# Designing a minibinder against ribosome-binding factor A

The target is bacterial ribosome-binding factor A: MSRSARVGDLLIEELSDLLLREIKDPRIGFVTITEAEVSDDLRHARVYVVTHETGEERQRTLEGLQSARSYLRAALGRRLRLRYIPELTFCIDETLERGLRIHEILKSLETGEKLDGQGS

The starting minibinder is: MREEVEALAAEALEIFKGRKTTSRMVESNARFVLEQGDERAMAIFRYFVFKVLKRLKREEAAQ

A model of the two together, with the target as the first chain:
Amino acid sequence: MSRSARVGDLLIEELSDLLLREIKDPRIGFVTITEAEVSDDLRHARVYVVTHETGEERQRTLEGLQSARSYLRAALGRRLRLRYIPELTFCIDETLERGLRIHEILKSLETGEKLDGQGS
Amino acid sequence: MREEVEALAAEALEIFKGRKTTSRMVESNARFVLEQGDERAMAIFRYFVFKVLKRLKREEAAQ
């Protein structure tokens, strides 16, 4: 397991705890961290999240997370014994969104076929 | 939906016994699904559990 992967796992755990227990920004709705990709030099981390909110509300959650980056890095520095806490960038985990879209397409094809009674 | 959430949460919590942060996140996500009751919330919970299990498996293989 690479060092960047290990730091990524540490970031997921500690950031999840910080977001659950310490952050009180009203812009940040329900958010779950699903992945953290840490650069090989350990200076940058892309933190992937899924949100229950969509559209504008999701954008506000992302804005809240981005504005909290300095606070979160400082809190991580108190929790982790790393030479350097990576700079954080929050991104939407698109895997879930793609999966949900595919599921809805498949579901509407099944429902349409049932309702149409095998029209062809 | 309640039955699926409760069953998945119970199984996940047993697997993650002793891992405080992970267990809290499982409980928090499960509570959120029960409060919202929609398919998106449930899909997020399933995906979260999947990702946490994947990380545990990777961690165990590296030991």
């Amino acid at each position: 397991m690479s060092r960047s992967a290990r730091v990524g796992d540490l970031l997921i755990e500690e950031l999840s705890d910080l977001l659950l227990r310490e952050i009180k920004d009203p812009r940040i709705g329900f958010v779950t961290i699903t992945e953290a990709e840490v650069s090989d030099d350990l200076r940058h981390a892309r933190v992937y999240v899924v949100t229950h909110e969509t559209g504008e509300e999701r954008q506000r959650t992302l804005e809240g997370l981005q504005s909290a980056r300095s606070y979160l890095r400082a809190a991580l520095g108190r929790r982790l014994r790393l030479r350097y806490i990576p700079e954080l960038t929050f991104c939407i985990d698109e895997t879930l969104e793609r999966g949900l879209r595919i599921h809805e397409i498949l579901k509407s094809l099944e429902t349409g076929e049932k309702l149409d009674g095998q029209g062809s | 939906m309640r039955e699926e959430v409760e069953a998945l949460a119970a199984e996940a919590l047993e697997i993650f016994k002793g891992r405080k942060t992970t267990s809290r996140m499982v409980e928090s996500n499960a509570r959120f699904v029960l409060e919202q009751g929609d398919e998106r919330a449930m899909a997020i919970f399933r995906y979260f559990v999947f990702k946490v299990l994947k990380r545990l498996k990777r961690e165990e293989a590296a030991q």

All structures and binding effects described here are predicted by computation, not measured.

## R58F

Binder Arg58, in helix 3, touches the target's Met1 and forms a salt bridge with its Asp9. With phenylalanine in its place, the design underperforms the starting sequence in silico.

Phe58 still reaches Met1 but offers Asp9 no charge, and an oily ring may be a poor neighbor for that carboxylate. The starting sequence remains the template for further substitutions.

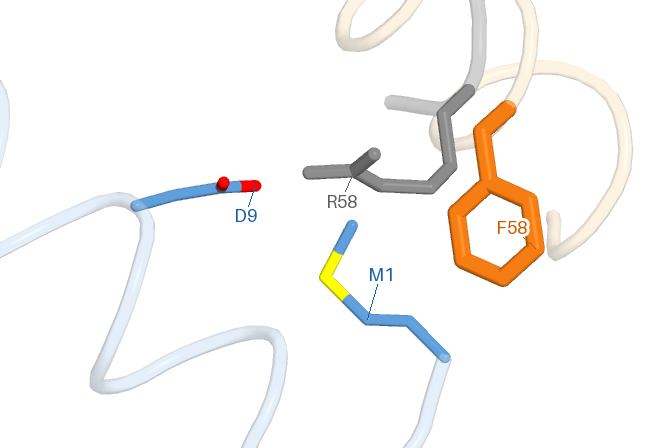
R58F beside target Met1 and Asp9, with the old side chain in gray, the new one in orange and target residues in blue. Each close-up shows one of several predicted models, with close polar atoms joined by dashes; the text goes by what most predictions agree on, which may be fewer bonds.

## T21I

In helix 2, binder Thr21 rests against target Glu13. Substituting isoleucine makes the design rank far worse, and it is dropped.

The variant has no reliable predicted pose. Isoleucine is larger and lacks threonine's hydroxyl, but there are no contacts to show whether either difference matters.

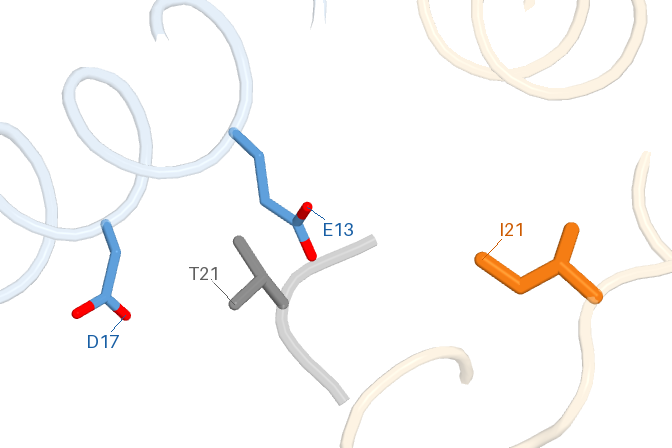
T21I near target Glu13 and Asp17, with the variant overlaid on the earlier design's pose.

## R40A and F48N

Binder Arg40, in helix 3, hydrogen-bonds to the backbone of target Thr51 and His52, touches Thr54 and pairs with Glu97, although the target's Arg58 is close. Binder Phe48 lies on target Thr32. Changed to alanine and asparagine, they give a design that underperforms by a wide margin.

Asn48 gains a hydrogen bond to Thr32, but Ala40 only grazes His52. Losing the arginine's polar network is a plausible cause, though either substitution could contribute. Neither is kept.

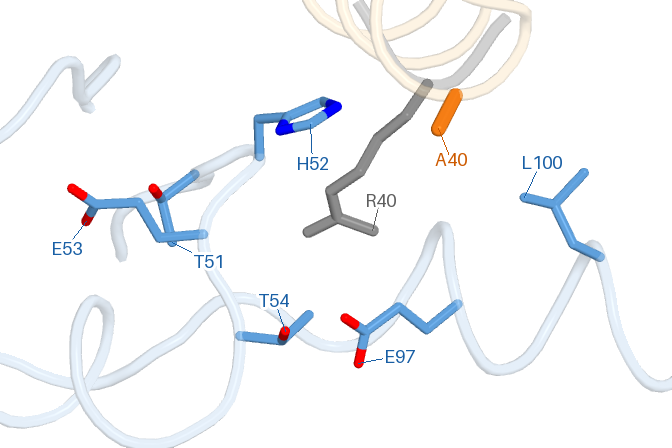
R40A with target Thr51, His52, Glu53, Thr54, Glu97 and Leu100.

## F32R and R58F

Binder Phe32, in helix 2, sits against the rings of target Phe30 and His52. It becomes arginine, while binder Arg58, the partner of target Asp9, becomes phenylalanine. The pair ranks far below the template.

Arg32 reaches both rings, yet binder Gln36, Asp38 and Arg40 each lose an interaction with His52. Since R58F alone costs less, the arginine probably adds damage by unsettling this aromatic patch.

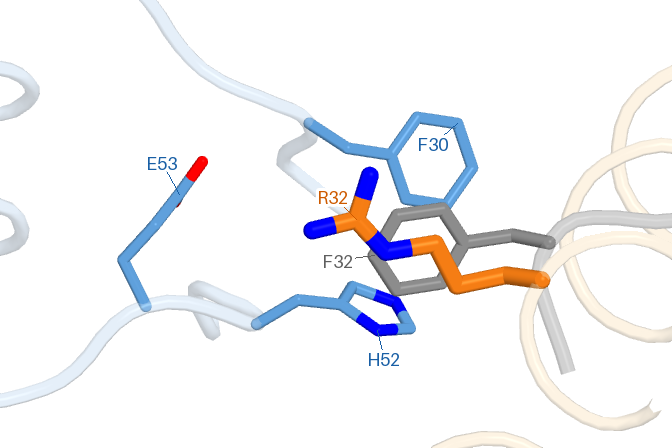
F32R next to target Phe30, His52 and Glu53.

## R40A and R55W

This design removes binder Arg40's network around target His52 and puts tryptophan in place of binder Arg55, which touches target Ile12 and hydrogen-bonds to the backbone of Thr34. It ranks much worse and is set aside.

No convincing pose emerges. Giving up the backbone hydrogen bonds of both arginines may be too costly, but their separate effects are unknown.

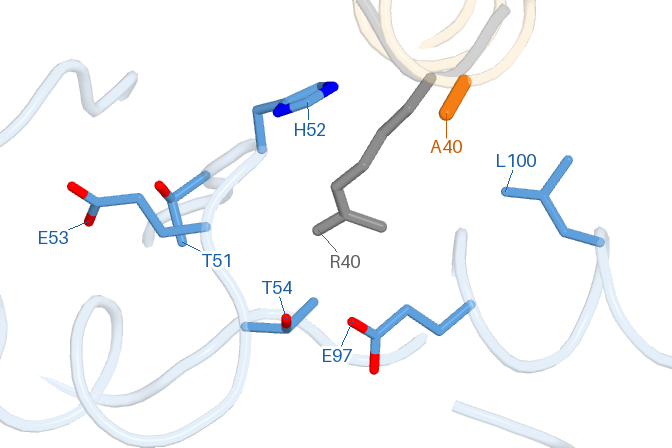
R40A amid target Thr51, His52, Glu53, Thr54, Glu97 and Leu100.

## M25Q

Binder Met25, in helix 2, lies across target Ser16 and Leu20. Glutamine here outperforms the template in silico, and this design takes its place.

Gln25 gives up Leu20 but stays against Ser16 and hydrogen-bonds to its backbone. An amide of similar reach seems to suit this partly polar spot better than methionine's thioether.

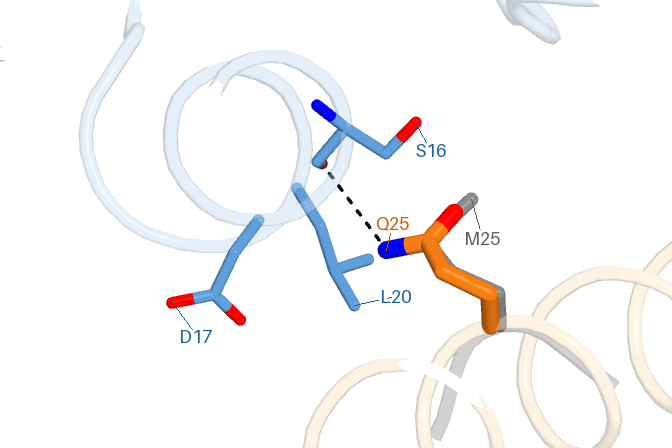
M25Q alongside target Ser16, Asp17 and Leu20.

## T21V

In the new template, binder Thr21 touches target Glu13 and Asp17. Valine keeps its shape while swapping the hydroxyl for a methyl. The design ranks far worse, so threonine stays.

Val21 meets the same residues, but binder Gln25 and Arg55 lose their hydrogen bonds to the target backbone. That suggests a shifted pose, which the local contacts do not explain.

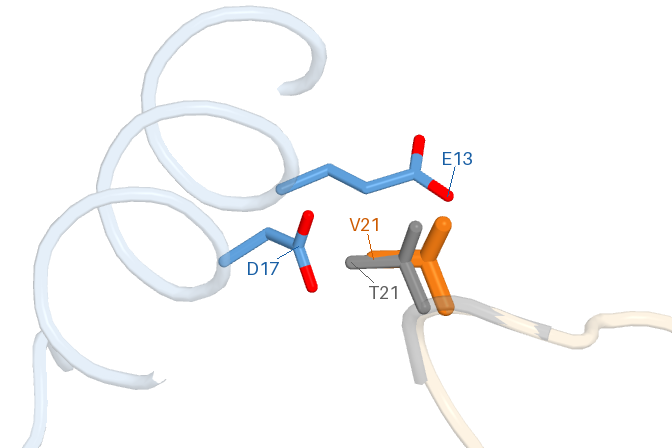
T21V facing target Glu13 and Asp17.

## T21V, S28R and I44M

Valine again replaces binder Thr21 beside target Glu13 and Asp17. It is joined by arginine for Ser28, which touches target Leu20, and methionine for Ile44, which touches target Val50 and His52. Together they outperform the template, and all three carry forward.

Arg28 extends to target Phe30 and hydrogen-bonds to the backbone of Val31, while Met44 adds Phe30 and Thr51 to its neighbors. Val21's contacts are unchanged. Because T21V alone ranks poorly, the longer side chains probably supply the gain, in unknown shares.

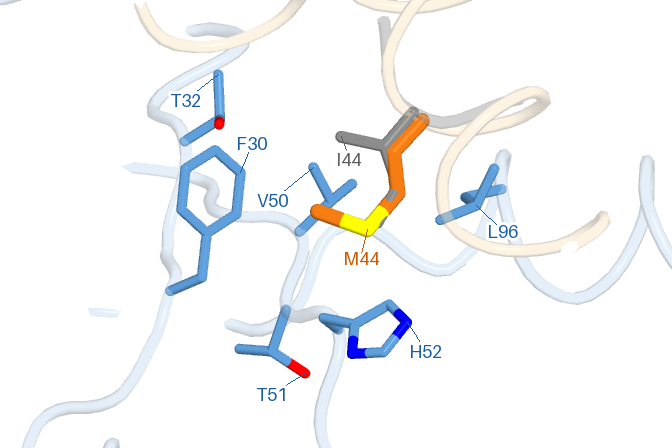
I44M among target Phe30, Thr32, Val50, Thr51, His52 and Leu96.

## R24E and V52A

Binder Arg24, in helix 2, forms a salt bridge with target Asp17 and touches Leu20, but lies near the like charge of target Arg21. It becomes glutamate, and binder Val52, which has no consistent target contact, becomes alanine. The result ranks better and is the new template.

Glu24 reverses the arrangement, pairing with Arg21 while sitting near Asp17. Ala52 stays out of contact, and binder Gln25 loses its backbone hydrogen bond. The new pairing may be more favorable, though an indirect effect of V52A cannot be excluded.

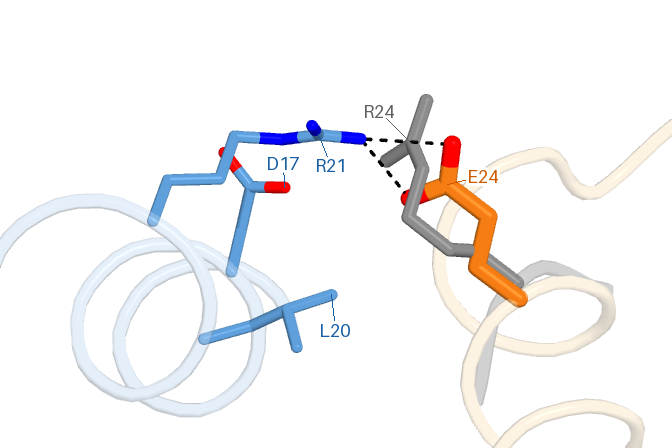
R24E with target Asp17, Leu20 and Arg21.

## F32Y, A43T and Y47L

Tyrosine replaces binder Phe32 at target Phe30 and His52, and threonine replaces binder Ala43 at target Leu100. Leucine replaces binder Tyr47, which spans target Thr34, Val50, Asp93, Thr95 and Leu96 and hydrogen-bonds to Asp93. This design underperforms heavily and is discarded.

Tyr32 keeps its neighbors and Thr43 shifts to Leu96, but Leu47 holds only Thr95 and Leu96. The missing ring and hydroxyl are the likeliest cause, although Y47L is not tested alone.

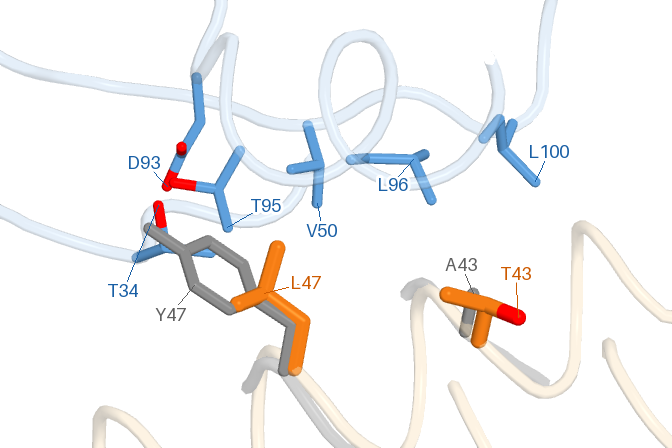
Y47L and A43T with target Thr34, Val50, Asp93, Thr95, Leu96 and Leu100.

## R28V and M44Y

Binder Arg28, which touches target Phe30 and bonds to the Val31 backbone, becomes valine. Binder Met44, nestled among target Phe30, Val50, Thr51 and His52, becomes tyrosine. The ranking falls far below the template's.

Val28 retains Phe30 but its side chain cannot hydrogen-bond. Tyr44 touches Val50 and Leu96, leaving the rest of methionine's site. A rigid ring may fit less well here, and both losses could matter.

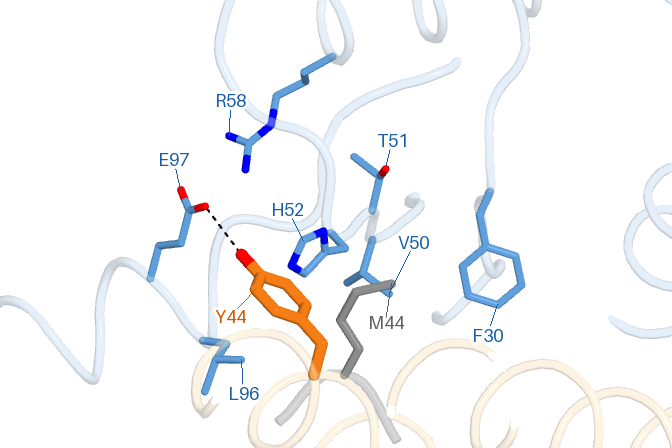
M44Y near target Phe30, Val50, Thr51, His52, Arg58, Leu96 and Glu97.

## R28V, M44Q and R58K

Valine again replaces binder Arg28 at target Phe30 and Val31. Glutamine replaces Met44 beside target Phe30 and Val50, and lysine replaces Arg58 opposite target Asp9. In silico, the combination underperforms sharply and is not retained.

Gln44 hydrogen-bonds to the target's His52 backbone but leaves Phe30, and Lys58 touches Met1 without bridging to Asp9. As in the previous design, the Val31 bond is gone and binder Arg40 loses its bond to Thr51, hinting that Arg28 and Met44 help seat the binder.

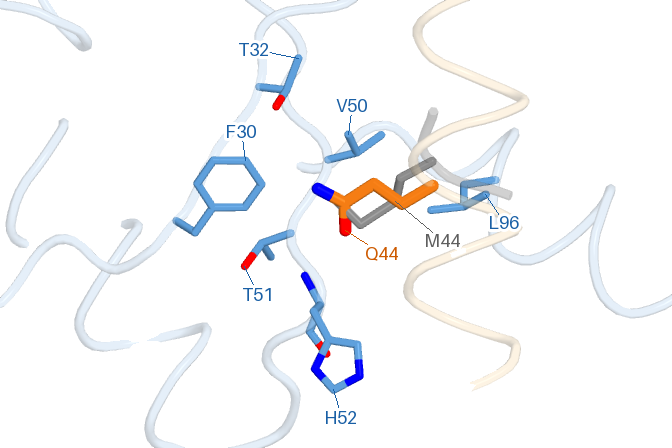
M44Q surrounded by target Phe30, Thr32, Val50, Thr51, His52 and Leu96.

## F32V, D38Q and R55F

Binder Phe32 and the loop residue Asp38 both contact target His52, the latter through a hydrogen bond, while binder Arg55 bonds to the target's Thr34 backbone. Substituting valine, glutamine and phenylalanine, respectively, ranks far worse, leaving the template unchanged.

The predicted pose is too uncertain to interpret. Disturbing separate anchors at once may be responsible, but no single substitution can be blamed.

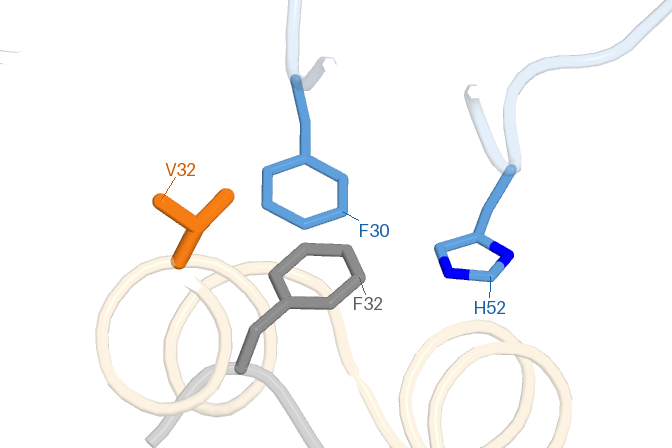
F32V beside target Phe30 and His52.

## V21T

Binder Val21, against target Glu13 and Asp17, reverts to threonine. The design ranks about level with the template, which keeps valine.

Thr21 touches only Glu13. The tie suggests that valine contributes little of its own, and that its earlier penalty depended on the surrounding sequence.

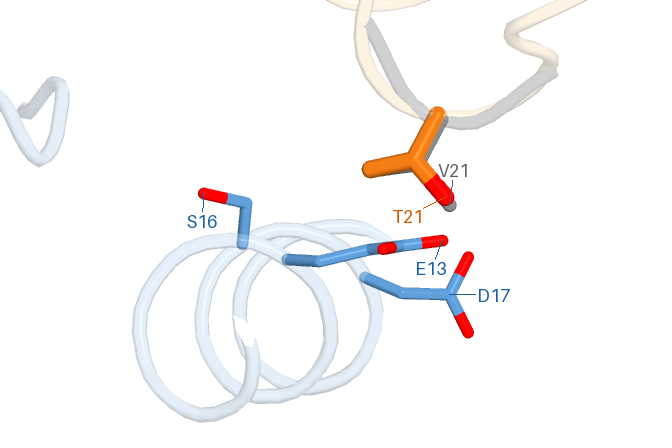
V21T near target Glu13, Ser16 and Asp17.

## N29R

Binder Asn29, in helix 2, touches target Phe30 and hydrogen-bonds to target Thr32. With arginine there, the design ranks much worse and is dropped.

Arg29 keeps those interactions and bonds to the target's Val31 backbone, but binder Arg28 loses that same bond. The adjacent arginines appear to compete for one site, while also crowding positive charge together.

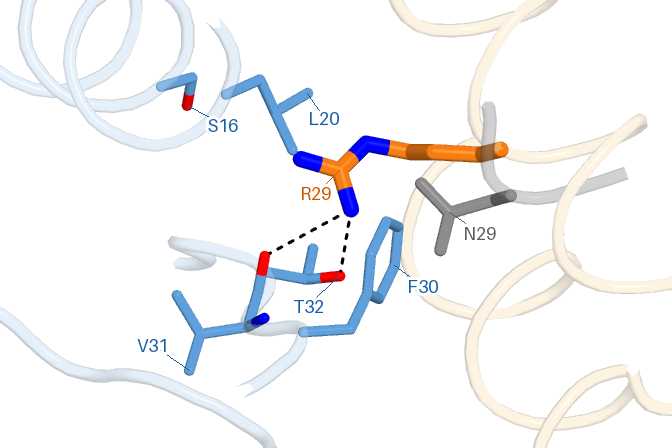
N29R with target Ser16, Leu20, Phe30, Val31 and Thr32.

## R58K

Lysine replaces binder Arg58, the salt-bridge partner of target Asp9, this time alone. The ranking is essentially unchanged, and arginine stays.

Lys58 makes no persistent target contact, so the bridge itself seems dispensable. Phenylalanine's earlier penalty may instead reflect lost positive charge or added hydrophobicity.

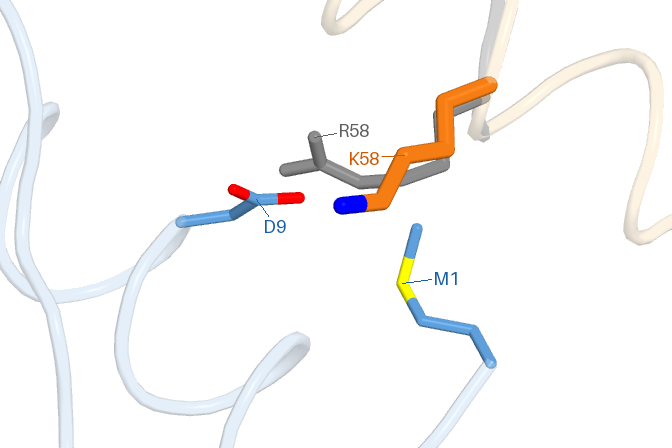
R58K beside target Met1 and Asp9.

## What this target wants from a binder

The best design overall carries T21V, R24E, M25Q, S28R, I44M and V52A. It ranks far better than the start, with a confidently predicted interface.

Its sequence is: MREEVEALAAEALEIFKGRKVTSEQVERNARFVLEQGDERAMAMFRYFVFKALKRLKREEAAQ

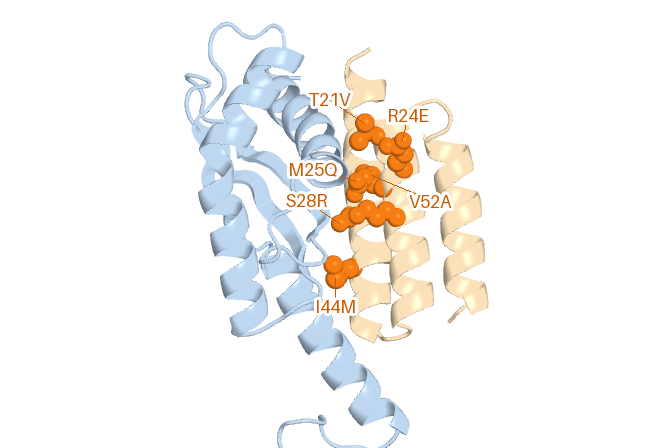
The final complex, with the target in pale blue, the binder in pale orange and side chains that differ from the start as orange spheres.

The predictions favor covering the target's Phe30, Val50 and His52 with an aromatic ring at binder position 32 and a flexible hydrophobic methionine at 44. Next to them, binder Tyr47 supplies both a broad face and a hydroxyl for target Asp93. Arginines at binder positions 28, 40 and 55 reach the target backbone, while the shorter Asn29 bonds to target Thr32 without displacing Arg28. Support for most of these preferences comes from combined substitutions.

Along the target's helix, the models favor glutamine at binder position 25 and, less certainly, glutamate at 24 facing target Arg21. Threonine is the safer choice at binder position 21, with valine tolerated in the later templates, and either arginine or lysine serves at 58.

The predictions argue against isoleucine at binder position 21, phenylalanine at 58, a second arginine at 29, and combinations that strip away the backbone hydrogen bonds or shrink the aromatic side chains at the center of the interface.